A tryptophan, the first of an adjacent pair, marks a largely helical, hydrophobic site on the target, a DUF805 domain-containing protein. We start from a 94-residue minibinder with five helices.

Target sequence: MPIVTAIKLGFLNYVNYKGRARRGDFWWWFLFTIVAQFIISGASSSAGNLFSAALFLPHIMFGIRRMHDVNKKGWWILFPIANLIFWAQPSDAGVNRFGPPAPPTNF

Starting binder: GGAEAFKKMLDSDPPSPKMRKKMLAIYSAGFKVFEGDPEKRKKEAKLFEELMKKIPDPNSPAYLFLKPAKMAAEMPNKELTEAQLKLLLEALDQ

Modelled complex:
Amino acid sequence: MPIVTAIKLGFLNYVNYKGRARRGDFWWWFLFTIVAQFIISGASSSAGNLFSAALFLPHIMFGIRRMHDVNKKGWWILFPIANLIFWAQPSDAGVNRFGPPAPPTNF
Amino acid sequence: GGAEAFKKMLDSDPPSPKMRKKMLAIYSAGFKVFEGDPEKRKKEAKLFEELMKKIPDPNSPAYLFLKPAKMAAEMPNKELTEAQLKLLLEALDQ
Repeated sequence: MPIVTAIKLGFLNYVNYKGRARRGDFWWWFLFTIVAQFIISGASSSAGNLFSAALFLPHIMFGIRRMHDVNKKGWWILFPIANLIFWAQPSDAGVNRFGPPAPPTNF
Repeated sequence: GGAEAFKKMLDSDPPSPKMRKKMLAIYSAGFKVFEGDPEKRKKEAKLFEELMKKIPDPNSPAYLFLKPAKMAAEMPNKELTEAQLKLLLEALDQ
């Protein structure tokens, strides 16, 4: 149930840019946003626009926490290609300037 | 070449102030808060509320998905967009 865990983490941390996010949790969240956007926009463009608005902030916050996990500042989320490269990297070993590695979460 | 310049850019953290200003300008020009008809937004919010009533488990993915969408449809004003931008700029500096 990794996708359920990722969805919960994204929305529970809706405005939280502090701390770190695990690579798996972030990419399941990202997959969720892509697939859901595609399905909802196909059913209704208005609903798709509302979905995009609702997910904008938690997606940014999750992406920033993911950057922290590879010891990068949040600005990198705005840089295409570079953001994907950093988001894909393994966790920074041990405690870094953004805190300890995020513990595994199982909802 | 271009690959070497790109790799050198990745060595600075955060990106240079010049590059950050450039990217913000690009995103700001392309980022338009979509304006919905307020009546359509109310109708869509009510639809999401009705759908949520049919989902008994509030921890299900469908429910967790619909709740923020309903909240966004209920709060469509420029002041919230400005507050979101302020929060975004603060978060990026972390």

Every structure and binding change here comes from computer prediction, not from experiment. Mutations are always in the binder, and each mutant is built on the current lead, initially the starting design.

## Mutant 1

Q: Is L10->R/L64->I/L92->R predicted to gain affinity?

A: No, predicted affinity falls sharply, and no reliable complex emerges. Binder L10 lay against target W76, A82 and F86, and binder L92 against target W75, I77 and L78. Charged arginines probably suit neither greasy patch, though L64->I may contribute.

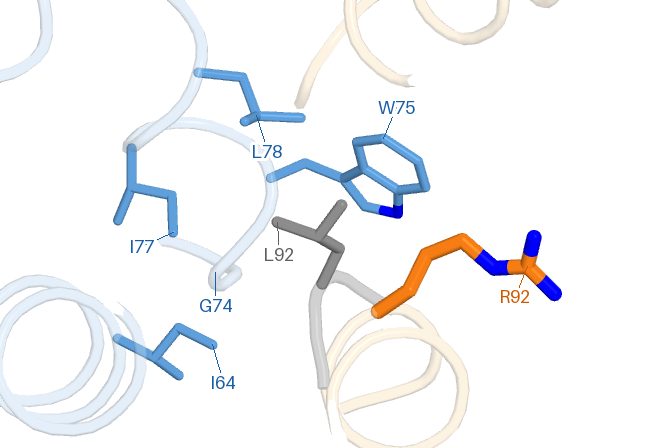
L92->R near target W75, I77 and L78, with the old side chain gray, the new one orange and target residues blue. Throughout, dashed lines are the polar contacts of just the one model drawn; the text counts only contacts that most of the models share.

## Mutant 2

Q: Is M9->F/R20->I modelled as tighter or looser than the current lead?

A: Neither; predicted affinity is similar. Binder F9 and I20 keep their respective partners, target W76 and W75, and both reach target F79. Contacts lost by binder F6 and L10 may offset that gain. The starting design stays.

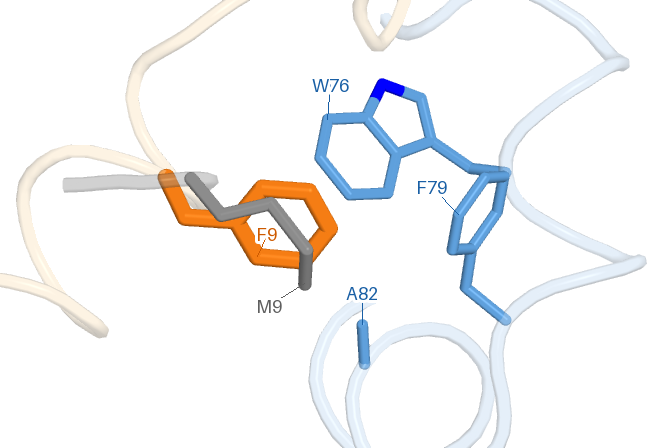
M9->F near target W76, F79 and A82.

## Mutant 3

Q: Does Q84->R/Q94->F weaken or strengthen predicted binding?

A: It strengthens predicted binding and becomes the current lead. Binder R84 trades target L57 for F56 and hydrogen-bonds to the target's A53 backbone. At the binder's tail, glutamine touched only target Y17, whereas phenylalanine also reaches target K18, H68 and F98. A ring plausibly suits this aromatic cluster, but either mutation could be responsible.

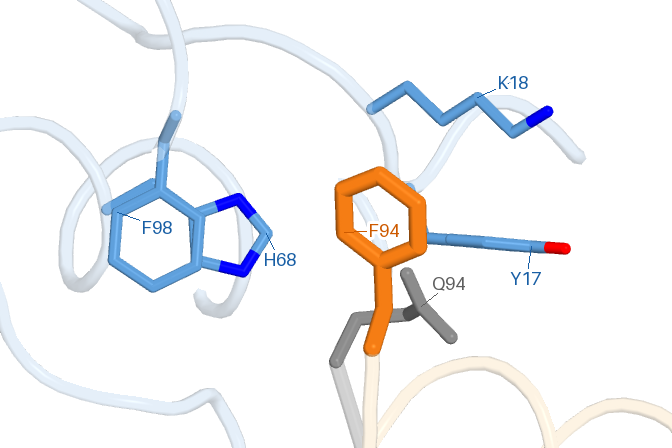
Q94->F near target Y17, K18, H68 and F98.

## Mutant 4

Q: What should we expect from L88->M/A91->L/D93->I?

A: Binding is likely much impaired, and the binder cannot be placed reliably. In helix 5, binder L88 touched target I60, binder A91 sat against target Y17 and M61, and binder D93 hydrogen-bonded to target W75. Crowding at the alanine's position or losing that bond could explain the drop.

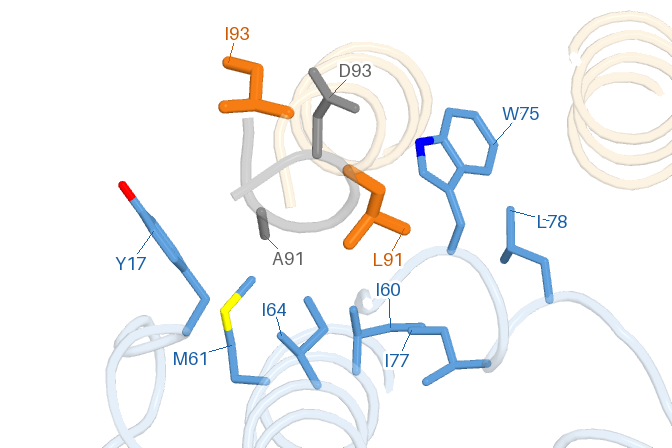
A91->L/D93->I near target Y17, M61 and W75.

## Mutant 5

Q: Does predicted binding drop with P61->Y/E90->Y?

A: Yes, it drops in the model. Binder Y90 preserves the hydrogen bond to target Y17. In helix 4, however, binder Y61 loses target I7, and binder L64 loses target K8 and L12, suggesting that the larger ring disturbs local packing.

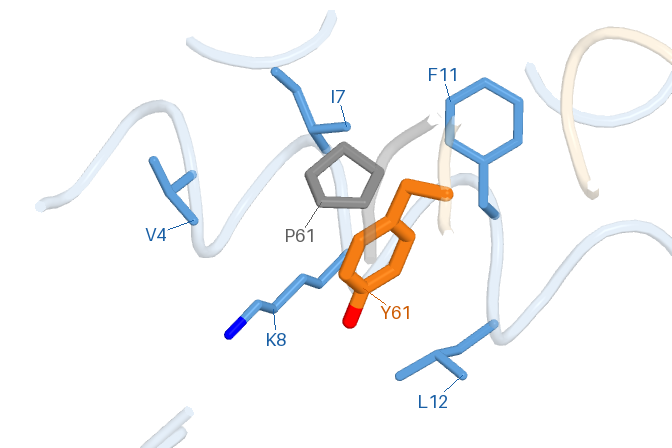
P61->Y near target V4, I7 and K8.

## Mutant 6

Q: How would you characterise F6->Y/P15->W/L64->E?

A: Very unfavourable: predicted binding suffers badly, leaving no trustworthy pose. The binder's loop residue P15 nestled against target W75, W76 and F79, where tryptophan may not fit. The other mutations add polarity where binder F6 and L64 met mostly hydrophobic surfaces.

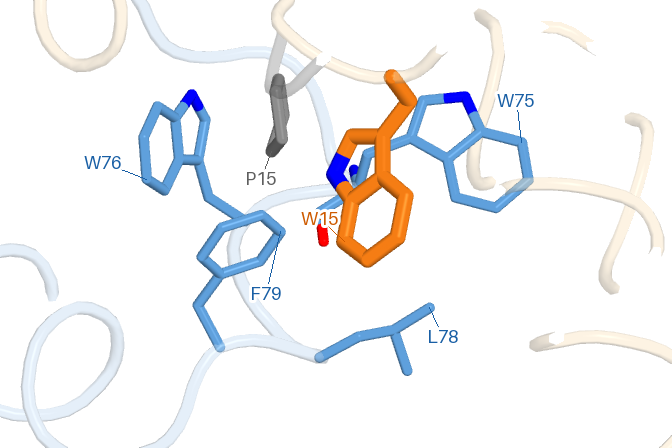
P15->W near target W75, W76 and F79.

## Mutant 7

Q: Does F31->Y/F34->S/L92->F bring a computed gain in affinity?

A: No, computed affinity is essentially unchanged. Binder Y31 loses target F56, and binder S34 gives up an already marginal contact. Binder F92 keeps target W75 and L78 while adding target I64 and G74, perhaps compensating. The current lead stands.

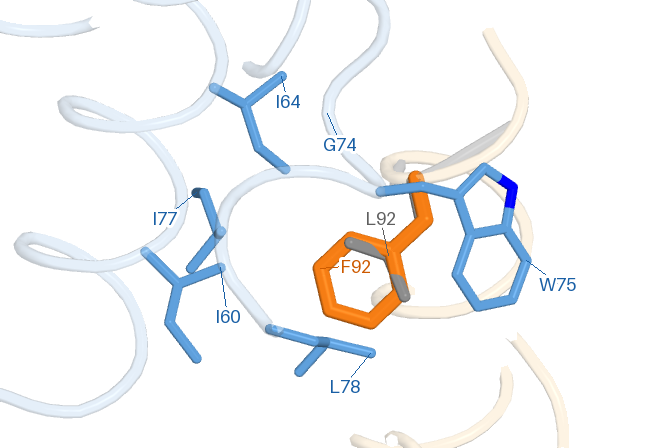
L92->F near target I64, G74, W75 and L78.

## Mutant 8

Q: Is P68->H expected to make a tighter or a looser binder?

A: Tighter, by prediction, and this lone mutation is kept. In helix 4, proline touched target Y14; histidine touches both target F11 and Y14. Its flat ring probably suits these aromatics, and removing proline may also steady the helix.

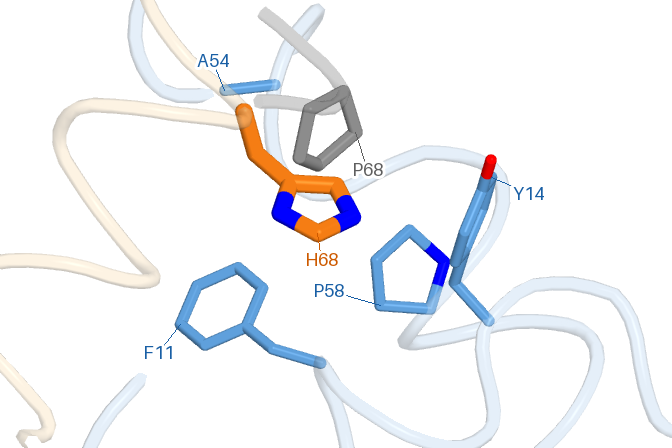
P68->H near target F11 and Y14.

## Mutant 9

Q: Does R20->Q/A69->G weaken or strengthen modelled binding?

A: Modelled binding strengthens, and both mutations carry forward. Their own contacts do not explain why: binder Q20 still rests on target W75, and binder G69 only grazes target L50 and A54, as alanine did. New contacts elsewhere, including binder R41 with target L50, suggest a small repositioning.

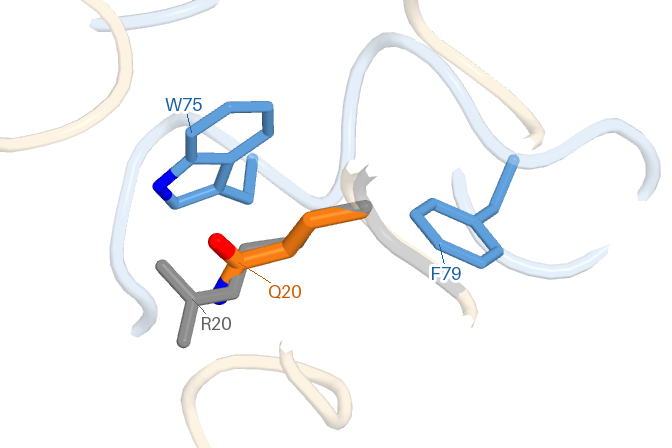
R20->Q near target W75 and F79.

## Mutant 10

Q: What is the expected outcome of F34->I/L87->Y?

A: Binding is likely impaired. Binder I34 loses the phenylalanine's contact with target S52 and A53. Binder Y87 keeps target L57 but loses target M61, so tyrosine may fit this aliphatic patch less well than leucine.

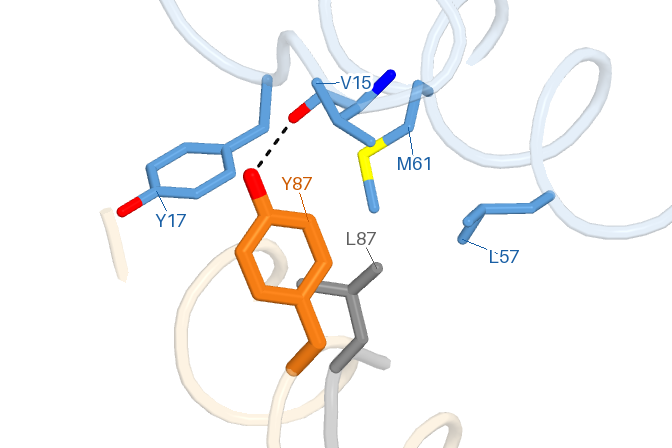
L87->Y near target V15, Y17, L57 and M61.

## Mutant 11

Q: Judge F31->Y/F34->D: does predicted binding drop?

A: Yes, the predicted drop is steep. These helix 2 positions let go of target F56, S52 and A53. Mutant 7 tolerated Y31 alongside S34, so aspartate's charge may be the problem, although that mutant also carried F92 and came from an earlier lead.

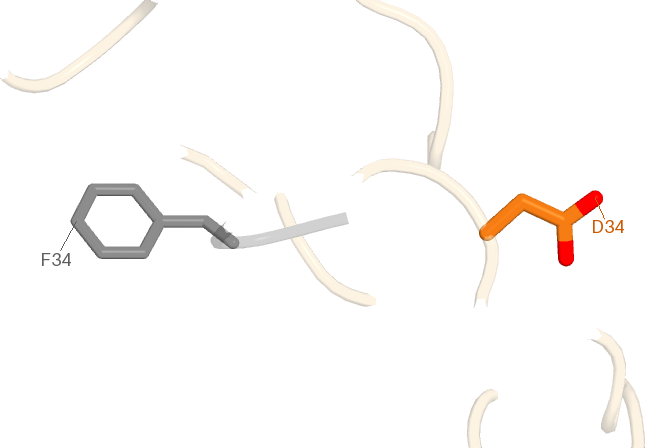
F34->D, with the old binder overlaid on the new pose and no target residue near enough to draw.

## Mutant 12

Q: What effect does P61->L/F65->R have?

A: A strongly unfavourable one on predicted binding. Binder P61 lay against target V4, I7 and K8, while leucine merely brushes target L12. Binder F65 met target F11, I40 and F51, while arginine reaches only target Y14. Helix 4 appears to lose a hydrophobic anchor.

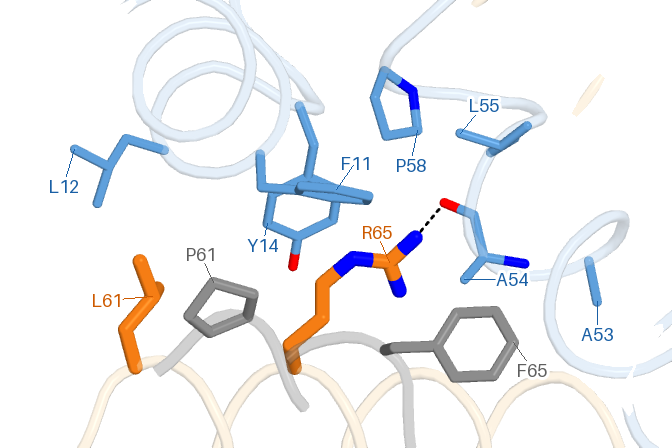
P61->L/F65->R near target F11, L12 and Y14, with the old binder overlaid on the new pose.

## Mutant 13

Q: Is M9->I/D13->P/Y27->L predicted to raise affinity?

A: No, it reduces predicted affinity. The binder's loop residue D13 formed a salt bridge with target R97 and hydrogen bonds with target W76 and the K73 backbone; proline makes none of these. Binder I9 also shifts from target W76 to F86, and binder L27 retains only target L78, so the cost may be shared.

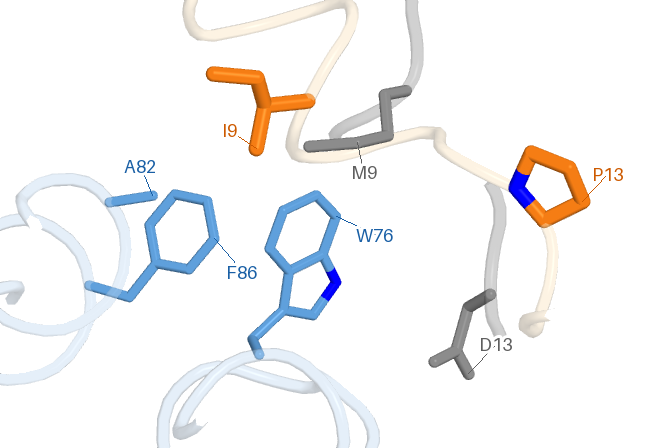
M9->I/D13->P near target W76, A82 and F86, with the old binder overlaid on the new pose.

## Mutant 14

Q: Is D13->V/E90->Y modelled as tighter or looser than the current lead?

A: Far looser in the model. Valine cannot reproduce the polar network of binder D13, and binder Y90 touches target Y17 without the earlier hydrogen bond. Both replacements of D13 accompany losses, but so do both appearances of E90->Y, leaving the blame unresolved.

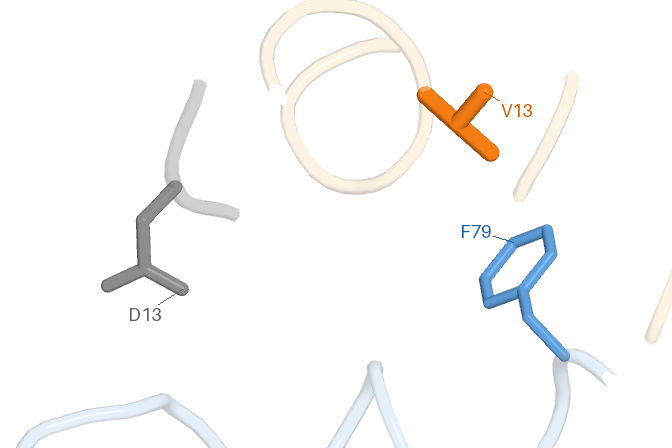
D13->V near target F79, with the old binder overlaid on the new pose.

## Mutant 15

Q: Does G69->A/L87->M weaken or strengthen computed binding?

A: Computed binding weakens, though the contacts say little about why. Binder M87 meets target L57 and M61 just as leucine did. Binder R41 loses target L50, a contact that arrived alongside G69, hinting that the restored methyl group alters how the binder sits.

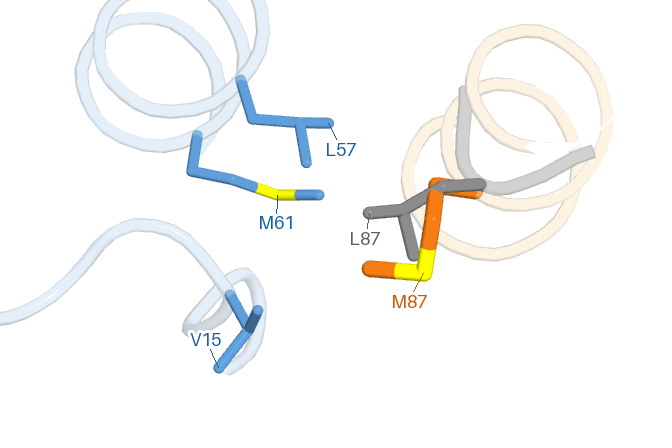
L87->M near target V15, L57 and M61.

## Mutant 16

Q: What should we expect from M23->Q/F48->I/L87->I?

A: Binding is likely improved, and this becomes the current lead. Binder Q23 stays against target L78 and F79 and adds a hydrogen bond to the L78 backbone, which methionine's side chain cannot donate. Binder I48 moves from target L50 to F51, and branched binder I87 adds target V15. Any of these could help.

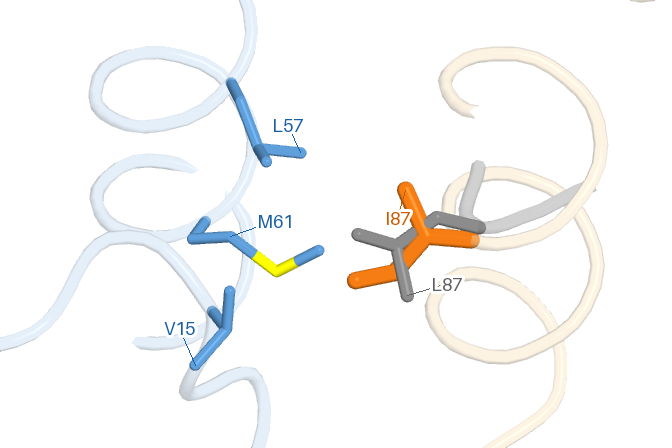
L87->I near target V15, L57 and M61.

## Mutant 17

Q: Does predicted binding fall with E44->Q/L64->V/L92->Q?

A: Yes, the prediction is far poorer, with no dependable pose. Binder E44 had hydrogen-bonded to target S46 and A47, and binder L64 had touched target K8, F11 and L12. As in mutant 1, a polar residue at binder position 92 is suspect, but both mutants also put a beta-branched residue at 64.

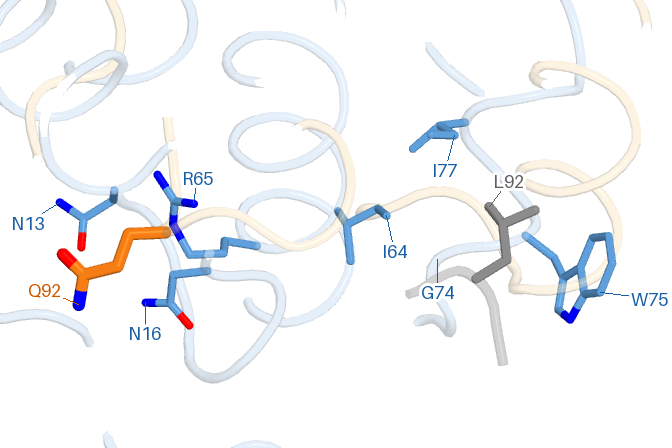
L92->Q near target I64, W75 and I77, with the mutant overlaid on the earlier design's pose.

## Mutant 18

Q: How would you characterise Q20->R/Y27->I/F94->Q?

A: Neutral: predicted binding is about the same, so the current lead stays. Binder R20 and I27 keep target W75 and L78, respectively. Binder Q94 loses target K18, H68 and F98, and its backbone bonds to target G74 instead of K73. The phenylalanine may therefore matter less than mutant 3 suggested.

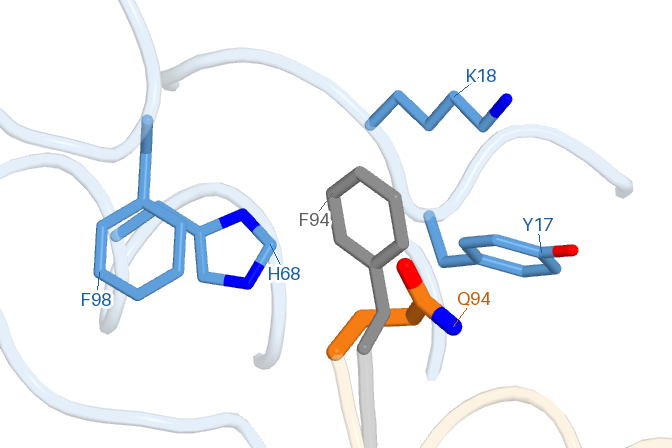
F94->Q near target Y17, K18, H68 and F98.

## What the target wants

The best design is mutant 16, predicted to bind far better than the start. It carries R20->Q/M23->Q/F48->I/P68->H/A69->G/Q84->R/L87->I/Q94->F.

Final binder: GGAEAFKKMLDSDPPSPKMQKKQLAIYSAGFKVFEGDPEKRKKEAKLIEELMKKIPDPNSPAYLFLKHGKMAAEMPNKELTEARLKILLEALDF

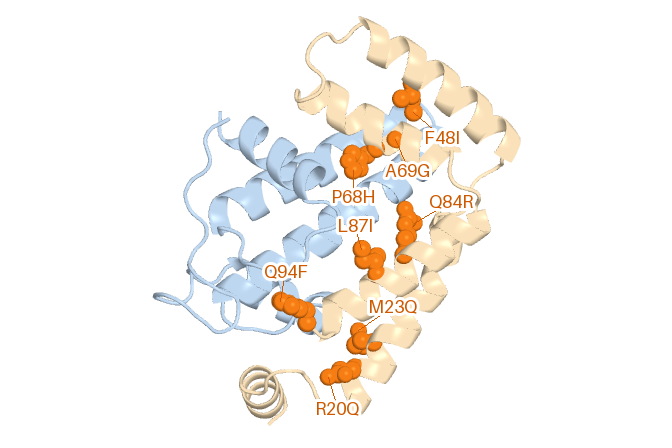
The final complex, with the target pale blue, the binder pale orange and side chains that differ from the start as orange spheres.

The predictions favor broad hydrophobic coverage: binder L10, P15 and leucine or phenylalanine at 92 around target W75 and W76; binder P61, L64 and F65 along the target's first helix; and binder A91 and I87 against target M61.

They also favor polar groups with specific partners: binder D13 with target R97, binder E44 with target S46, and binder Q23 and R84 with the target's backbone. Binder H68, against target F11 and Y14, is the only gain traced to a single mutation. Glycine seems preferable at binder position 69, while positions 20, 27 and 94 appear more tolerant.

With the caution that these mutations came in groups, the predictions disfavor charged or polar replacements at binder positions 10, 64, 65 and 92, aspartate at 34, extra bulk at 15, 61, 87 and 91, tyrosine at 90, and removing the aspartate at 13 or 93.